# Reading the interface of a minibinder against a Uma2 family endonuclease

The target, a bacterial Uma2 family endonuclease or one domain of it: MTAERKIYLTPQEYLELERTAEYKSEYYAGEVFAMAGESPRHVLIATNTSYLLVGTLKKRPYMVYSADLRVKVSTSGLYTYPDIIVACKKPQFDDPREDTLLNPSVIIEVLSPSTEAYDRGAKFRQYRTIESLTDYLLISQDRALVEHYVRQADKGESAEQSVARWLLTAYQGLDNVAVISSLGIELPLSEIYDKVEWPEDEGGSRTLRVVREQGSDYETEPR

The starting design, a 63-residue helical minibinder: MLTQEEIREFLEEAKRAMEEARDENSRRRAMVNAEVLYHRLIAQGAPEAEELKPAMEAPRRRR

Structure prediction before any mutation:
Amino acid sequence: MTAERKIYLTPQEYLELERTAEYKSEYYAGEVFAMAGESPRHVLIATNTSYLLVGTLKKRPYMVYSADLRVKVSTSGLYTYPDIIVACKKPQFDDPREDTLLNPSVIIEVLSPSTEAYDRGAKFRQYRTIESLTDYLLISQDRALVEHYVRQADKGESAEQSVARWLLTAYQGLDNVAVISSLGIELPLSEIYDKVEWPEDEGGSRTLRVVREQGSDYETEPR
Amino acid sequence: MLTQEEIREFLEEAKRAMEEARDENSRRRAMVNAEVLYHRLIAQGAPEAEELKPAMEAPRRRR
């Protein structure tokens, strides 16, 4: 085992590089971590979900941002790009460039095999420290499942008790509706997963043709 | 500040990673690491940054 040789960057050096880089990278504790490309299924789920959020939040003082908006976790210095961000009231940015958000209200991640453990564990520990964050959602790619973590109010207790509570609700199945009560948002899983096809066994691609709806005319089927 | 020995080692590693990348994700990692090294070499005025310039010419800023 060889010692890992690393080039450590300050946050300012990372931002200079990142603002001109071809590929997005996350940053933590001096190290830069290249982000993997996203699958078509990942992008479709994220797009469907963003559409629902934008529609529900129309004319309300909330912004929905895509994975191109960077978030900084101020307590740890993590810089990252959540798949979907809802920011409300008064967005706060790290500097006058306004490309790095500090106060997301909702973060949604679409899980991939390479990031799932991180998103559930260490990343969530980081996100929990963001005071503005009330909702964290994990959307599975490989089945109809949404896991929703909701920050709990201190049941009248003072913050001096240093007790953080988050309620996990798992919504499984296309007939369920994930509810972000703090914003009055409903996210039907059937809408999140609209047009999403899951791999079958060795005959899966043919099965996917069968579950596609009646618009089989090629020229009349918009995508 | 990187020493001359460290510069040579990092350059060799970056070039090897770019040459050996077999898929898109490994190519992204190799490119990001090369960009980090390039930035550091430019910042310390190291002329060896020119050895990475061909790899850096393909990328443009994202819009």

The site lies near the target's N-terminus, and the binder meets it mainly with its second helix. Binder Val36 sits among target Ile7, Leu9, Leu17 and Val32, with binder His39 and Arg40 nearby. Earlier turns of that helix cover target Tyr23, Ala34 and Ala36, while Phe10, on the binder's first helix, lies along target Arg5, Lys6 and Ile7.

All structures and binding effects here are computed, not measured in a laboratory. Each mutant is built on and compared with the best design so far, the incumbent.

## 1. Arg28→Lys and Arg40→Lys

With the starting design as the baseline, Arg28→Lys and Arg40→Lys leave predicted affinity about level. Both keep a long, positive side chain. Lys28 still rests against target Tyr23. Lys40 inherits the arginine's contact with target Ile7, hydrogen bond to the Tyr8 backbone and salt bridge with Glu13, and also reaches Leu9. The incumbent stays.

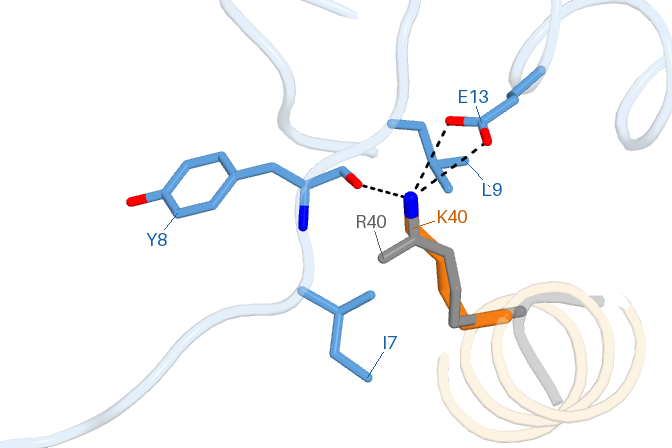
Arg40→Lys beside target Ile7, Tyr8, Leu9 and Glu13, with the old side chain gray, the new one orange and target residues blue. In every panel, a dashed line is a polar contact in that particular model; the text goes by what most predictions agree on, which may be fewer bonds.

## 2. His39→Asn and Arg61→Thr

If His39→Asn and Arg61→Thr are engineered into the binder, the target is predicted to find it a far looser partner. Binder position 61 is off the interface either way, but the smaller, polar Asn39 loses histidine's contact with target Leu17, a plausible cause. The binder also shifts, its Asn25 moving from target Ala36 and Gly37 to Ala34. Neither edit is kept.

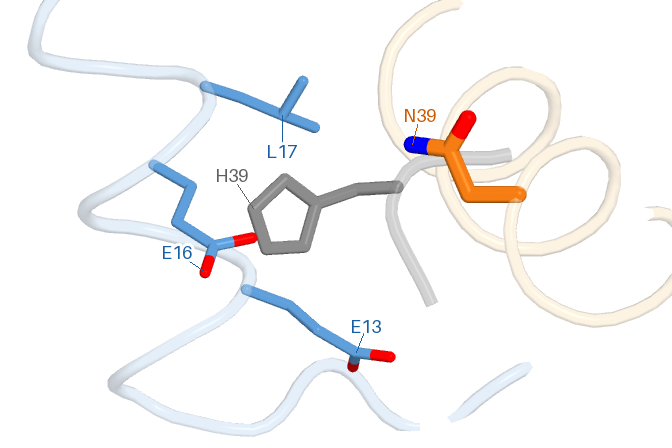
His39→Asn with target Glu13, Glu16 and Leu17.

## 3. Arg40→Glu and Pro59→Gln

For the Arg40→Glu, Pro59→Gln mutant, computed affinity declines. Binder residue 59 makes no lasting contact before or after. Glu40 gives up all the arginine's partners and pairs with target Arg125 in a different binding arrangement, perhaps because a negative charge would be repelled by target Glu13. The mutant is dropped.

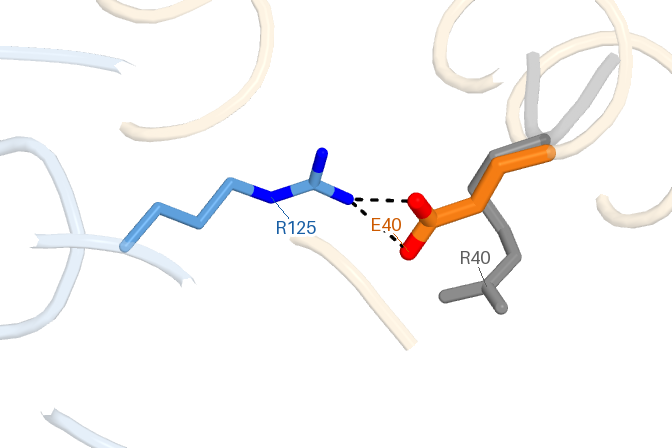
Arg40→Glu with target Arg125, the old binder superimposed on the new pose.

## 4. Arg60→Ser and Arg61→Thr

Arg60→Ser with Arg61→Thr is likely a wash in the predictions. On the binder's third helix, residue 60 only grazes target Glu22 as either arginine or serine, and residue 61 stays clear. The incumbent stands, and the tolerance of Thr61 here points to Asn39 as the trouble in mutant 2.

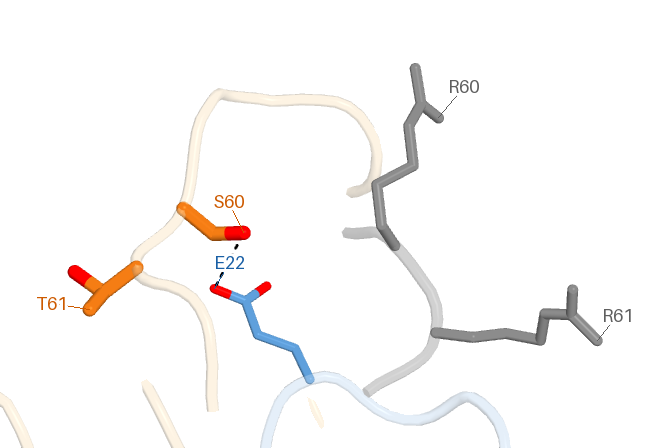
Arg60→Ser and Arg61→Thr with target Glu22, the old binder overlaid on the new pose.

## 5. His39→Phe and Pro59→Lys

If you make His39→Phe and Pro59→Lys, modelled binding goes up. Where histidine touched only target Leu17, Phe39 spreads across Leu9, Glu13, Glu16 and Leu17. A nonpolar ring suits leucines and can also lie against the carbon stems of glutamates. Binder Lys59 adds a contact with target Glu22, so either edit may contribute. Both enter the incumbent.

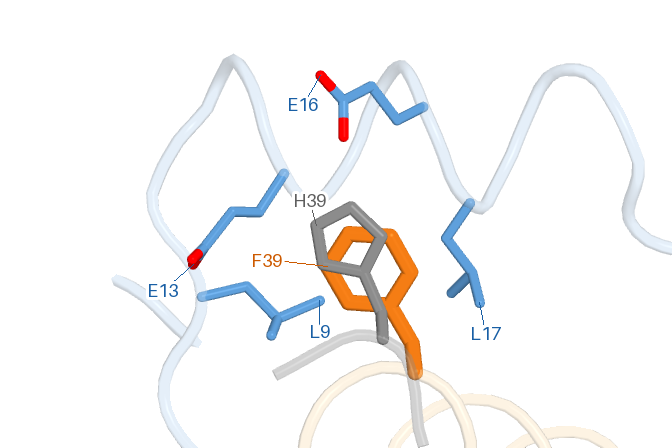
His39→Phe among target Leu9, Glu13, Glu16 and Leu17.

## 6. Met31→Phe and Phe39→Val

Given Met31→Phe and Phe39→Val, the mutant is expected to roughly equal the incumbent. Phe31 takes over methionine's place against target Tyr23. Val39 loses target Glu16 but holds Leu9, Glu13 and Leu17. Meanwhile binder Glu35 gains target Leu17, and binder Arg62 forms a salt bridge with target Glu22. A smaller hydrophobe can apparently serve at 39, though these gains may mask a cost. Neither edit is adopted.

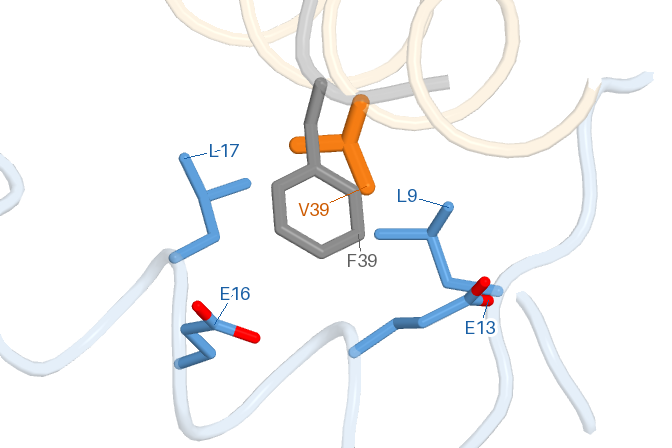
Phe39→Val among target Leu9, Glu13, Glu16 and Leu17.

## 7. Glu9→Phe and Arg40→Leu

Against the incumbent, Glu9→Phe and Arg40→Leu sharply lower predicted affinity. Phe9 cannot keep glutamate's salt bridge with target Arg5. Leu40 still touches target Ile7, but its hydrocarbon side chain can neither hydrogen-bond to the Tyr8 backbone nor pair with Glu13. The binder shifts, and its Phe10 comes away from target Arg5, Lys6 and Ile7. The blame cannot be divided, and both edits are discarded.

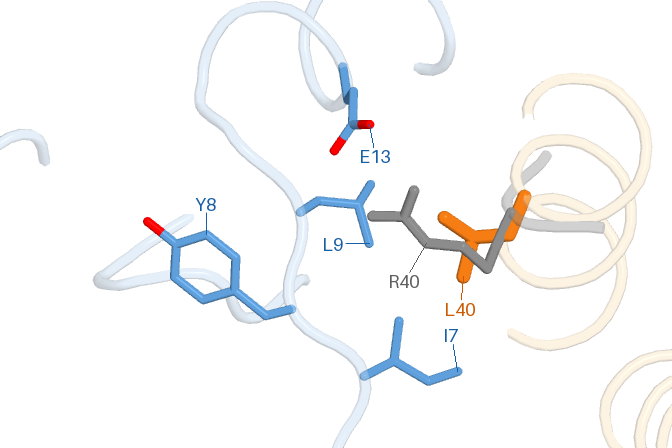
Arg40→Leu with target Ile7, Tyr8, Leu9 and Glu13.

## 8. Thr3→Ser and Ala43→Lys

With Thr3→Ser and Ala43→Lys built in, the target should, by prediction, find the binder a tighter partner. Binder residue 3 stays out of contact. Ala43 did not reach the target, but the long Lys43, a helical turn beyond Arg40, forms a salt bridge with target Glu16. That is the likelier source of the gain, even though binder Glu6 loses its bridge to target Arg5. Both edits are carried forward.

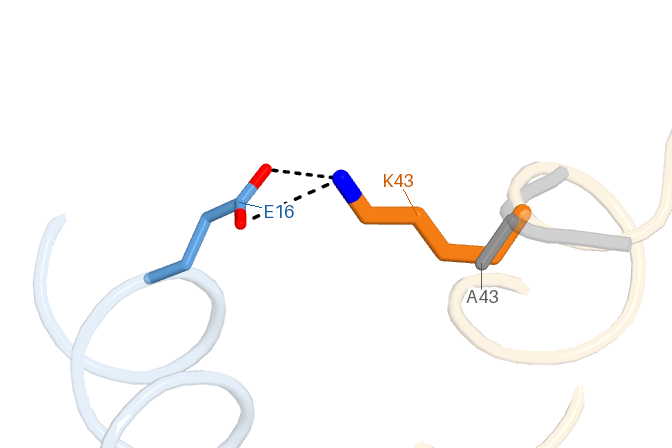
Ala43→Lys with target Glu16.

## 9. Val36→Pro and Phe39→Leu

For the Val36→Pro, Phe39→Leu mutant, predicted affinity falls. Pro36 keeps target Ile7, Leu9 and Val32 but loses Leu17, and proline, lacking a backbone NH, tends to strain a helix. Leu39 keeps target Glu13 and Leu17 while losing Leu9 and Glu16. Thinner coverage of this hydrophobic patch seems to outweigh new contacts elsewhere, including a hydrogen bond from binder Glu24 to target Tyr23. The incumbent is unchanged.

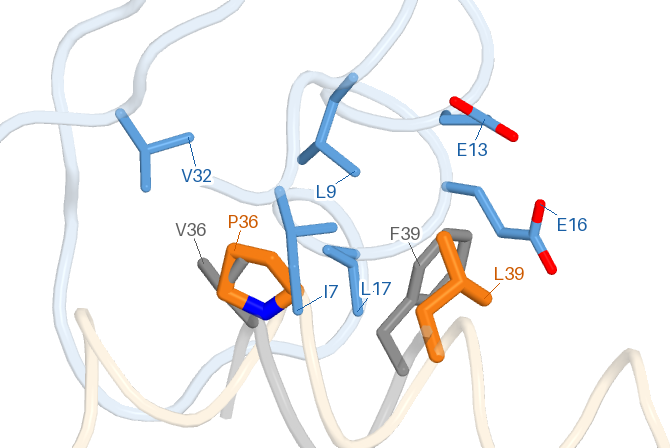
Val36→Pro and Phe39→Leu with target Ile7, Leu9, Glu13, Glu16, Leu17 and Val32.

## 10. Arg27→Met and Tyr38→Leu

Arg27→Met with Tyr38→Leu is likely an improvement, as modelled. Arg27 had no stable partner, whereas Met27 joins binder Arg28 and Met31 around target Tyr23. Methionine's flexible, sulfur-containing chain fits well against aromatic rings, which may explain the gain. Binder residue 38 is off the interface in both forms, though an indirect effect is possible. Both edits pass into the incumbent.

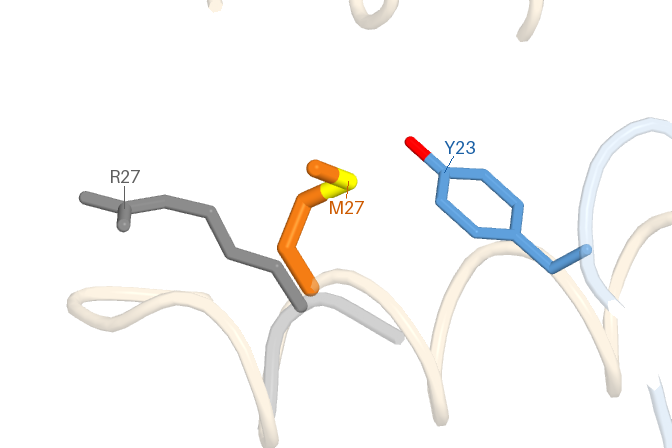
Arg27→Met with target Tyr23.

## 11. Glu9→Asp and Lys59→Ala

If you make Glu9→Asp and Lys59→Ala, computed binding stays about put. The shorter Asp9 loses the salt bridge to target Arg5, suggesting that this pair adds little. Binder Lys59 no longer has a lasting contact in the incumbent, and alanine makes none either, which hints that Phe39 mattered more in mutant 5. Neither edit is retained.

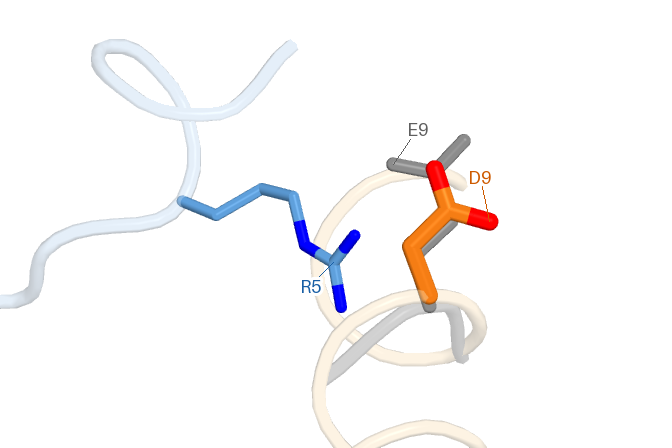
Glu9→Asp with target Arg5.

## 12. Glu9→Asp and Ile42→Arg

Given Glu9→Asp and Ile42→Arg, expected binding about matches the incumbent's. This time Asp9 preserves the bridge to target Arg5, so the outcome is similar with or without it. Binder residue 42 is on the interface helix but engages the target as neither isoleucine nor arginine. The incumbent remains.

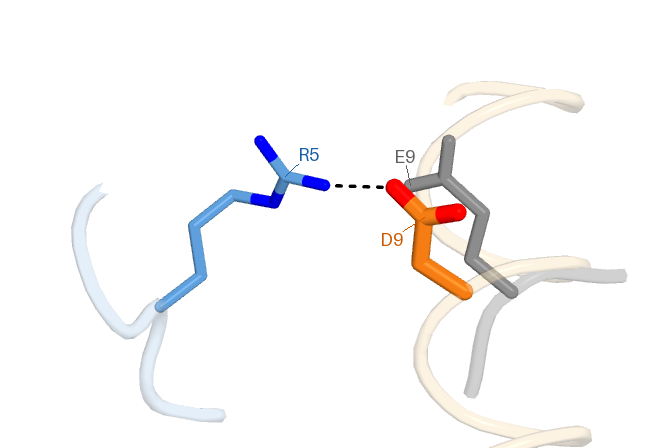
Glu9→Asp alongside target Arg5.

## 13. Met1→Gly and Glu9→Asp

Relative to the incumbent, Met1→Gly and Glu9→Asp keep predicted affinity near baseline. The binder's first residue is free of the target in both forms, and Asp9 pairs with target Arg5 as glutamate did. Nothing is carried forward.

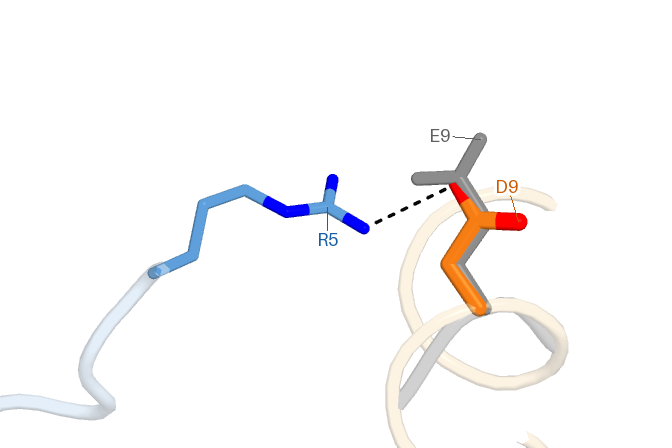
Target Arg5 and the binder's Glu9→Asp edit.

## 14. Glu35→Phe and Phe39→Val

If Glu35→Phe and Phe39→Val are introduced, the target is predicted to find a much looser partner. Glu35 touched target Ala21 and hydrogen-bonded to the backbone of Glu22, despite their like charges. Phe35 contacts target Leu17 and Ala21 but cannot make that bond. Val39 now reaches only Leu17, and binder Phe10 loses target Lys6. Since Val39 was tolerated in mutant 6, suspicion falls on Phe35 or the combination, although the background has also changed. Both edits are set aside.

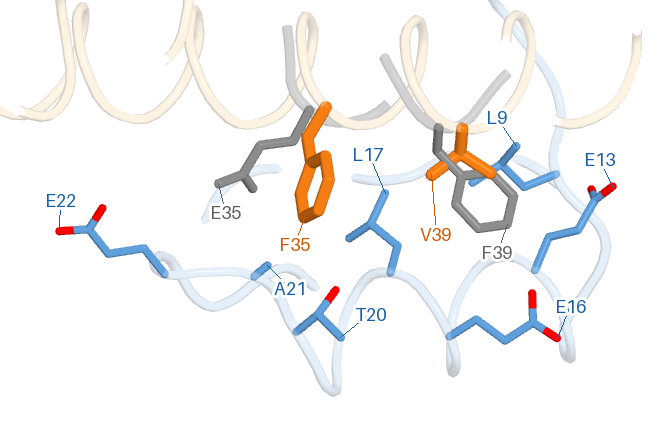
Glu35→Phe and Phe39→Val with target Leu9, Glu13, Glu16, Leu17, Thr20, Ala21 and Glu22.

## 15. Met1→Gly and Pro54→Arg

For the Met1→Gly, Pro54→Arg mutant, modelled affinity holds roughly steady. Neither the binder's N-terminus nor position 54 in its third helix engages the target, before or after, so the added charge has no target partner. The incumbent keeps its place.

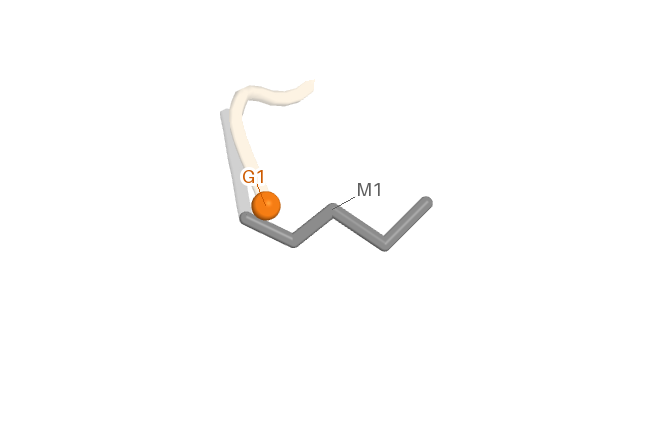
Met1→Gly, with no target residue near enough to draw.

## 16. Arg28→Glu and Val36→Ser

Arg28→Glu with Val36→Ser is likely a major setback for predicted binding. Glu28 stays against target Tyr23 but loses arginine's reach to Gly37. Small, polar Ser36 keeps only target Ile7, giving up Leu9, Leu17 and Val32. Uncovering that nonpolar cluster is a plausible cause, though the charge reversal may contribute. Neither edit survives.

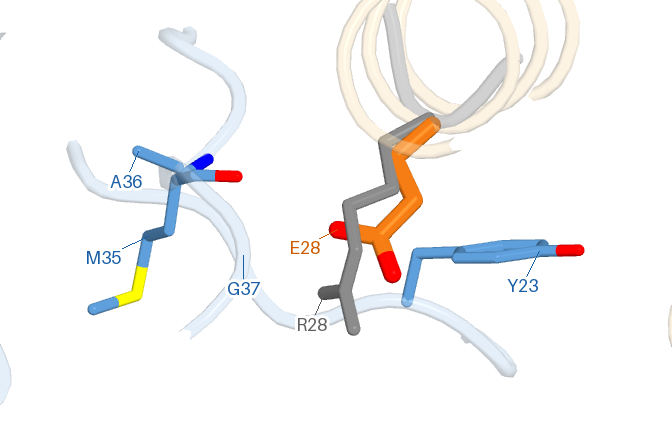
Arg28→Glu with target Tyr23, Met35, Ala36 and Gly37.

## 17. Phe10→Pro and Phe39→Met

If you make Phe10→Pro and Phe39→Met, predicted binding goes down steeply. Met39 keeps all of phenylalanine's partners, but Pro10 merely brushes target Arg5, losing Lys6 and Ile7, and may distort the binder's first helix. Binder Glu35 also loses its hydrogen bond to target Glu22, and binder Val36 its contact with target Leu17. Pro10 is the stronger suspect, and the mutant is dropped.

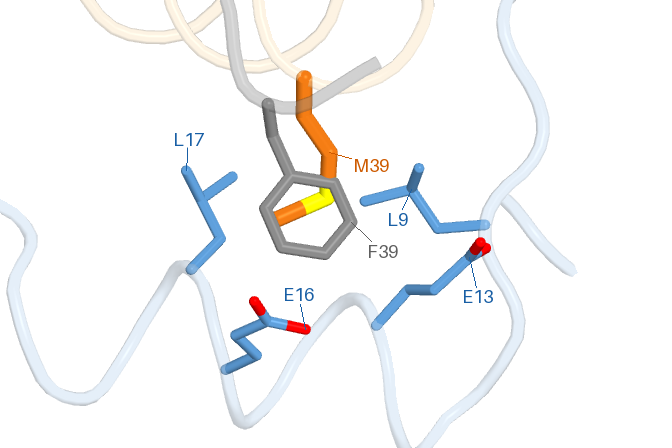
Phe39→Met among target Leu9, Glu13, Glu16 and Leu17.

## What this target wants from a binder

The best design overall is mutant 10: MLSQEEIREFLEEAKRAMEEARDENSMRRAMVNAEVLLFRLIKQGAPEAEELKPAMEAKRRRR

It carries Thr3→Ser, Arg27→Met, Tyr38→Leu, His39→Phe, Ala43→Lys and Pro59→Lys. It is predicted to bind far better than the starting design, with a confidently modelled interface.

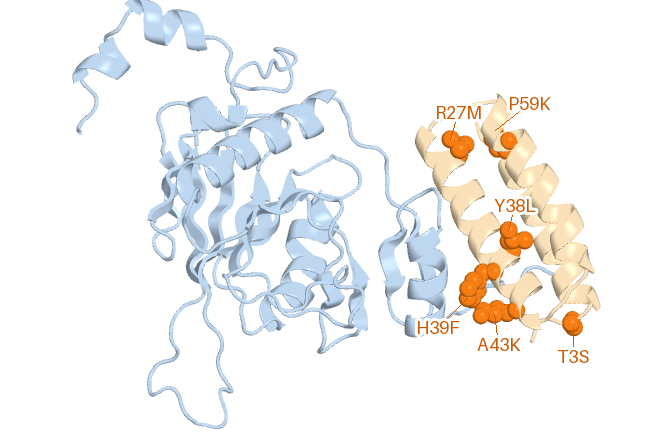
The final complex, with the target pale blue, the binder pale orange and side chains that differ from the start as orange spheres.

Because the edits came in pairs, preferences at single positions are inferences. The predictions favor a hydrophobic center, with binder Val36 among target Ile7, Leu9, Leu17 and Val32, and a nonpolar residue at binder position 39. Phenylalanine there covers the patch broadly, while valine sufficed in only one of its two settings. On the flanks, they favor binder Phe10 along target Arg5 to Ile7, and binder Met27, a long positive residue at 28 and methionine or phenylalanine at 31 around target Tyr23.

Around that center, the predictions favor matched polar groups: arginine or lysine at binder 40 for the target's Tyr8 backbone and Glu13, lysine at binder 43 for target Glu16, and binder Glu35 for the target's Glu22 backbone. The salt bridge from binder position 9 appears dispensable, and the binder's ends look tolerant.

They argue against small polar residues at binder positions 36 and 39, proline at 10 or 36, glutamate at 40 and possibly 28, and nonpolar replacements that erase the hydrogen bonds at 35 and 40.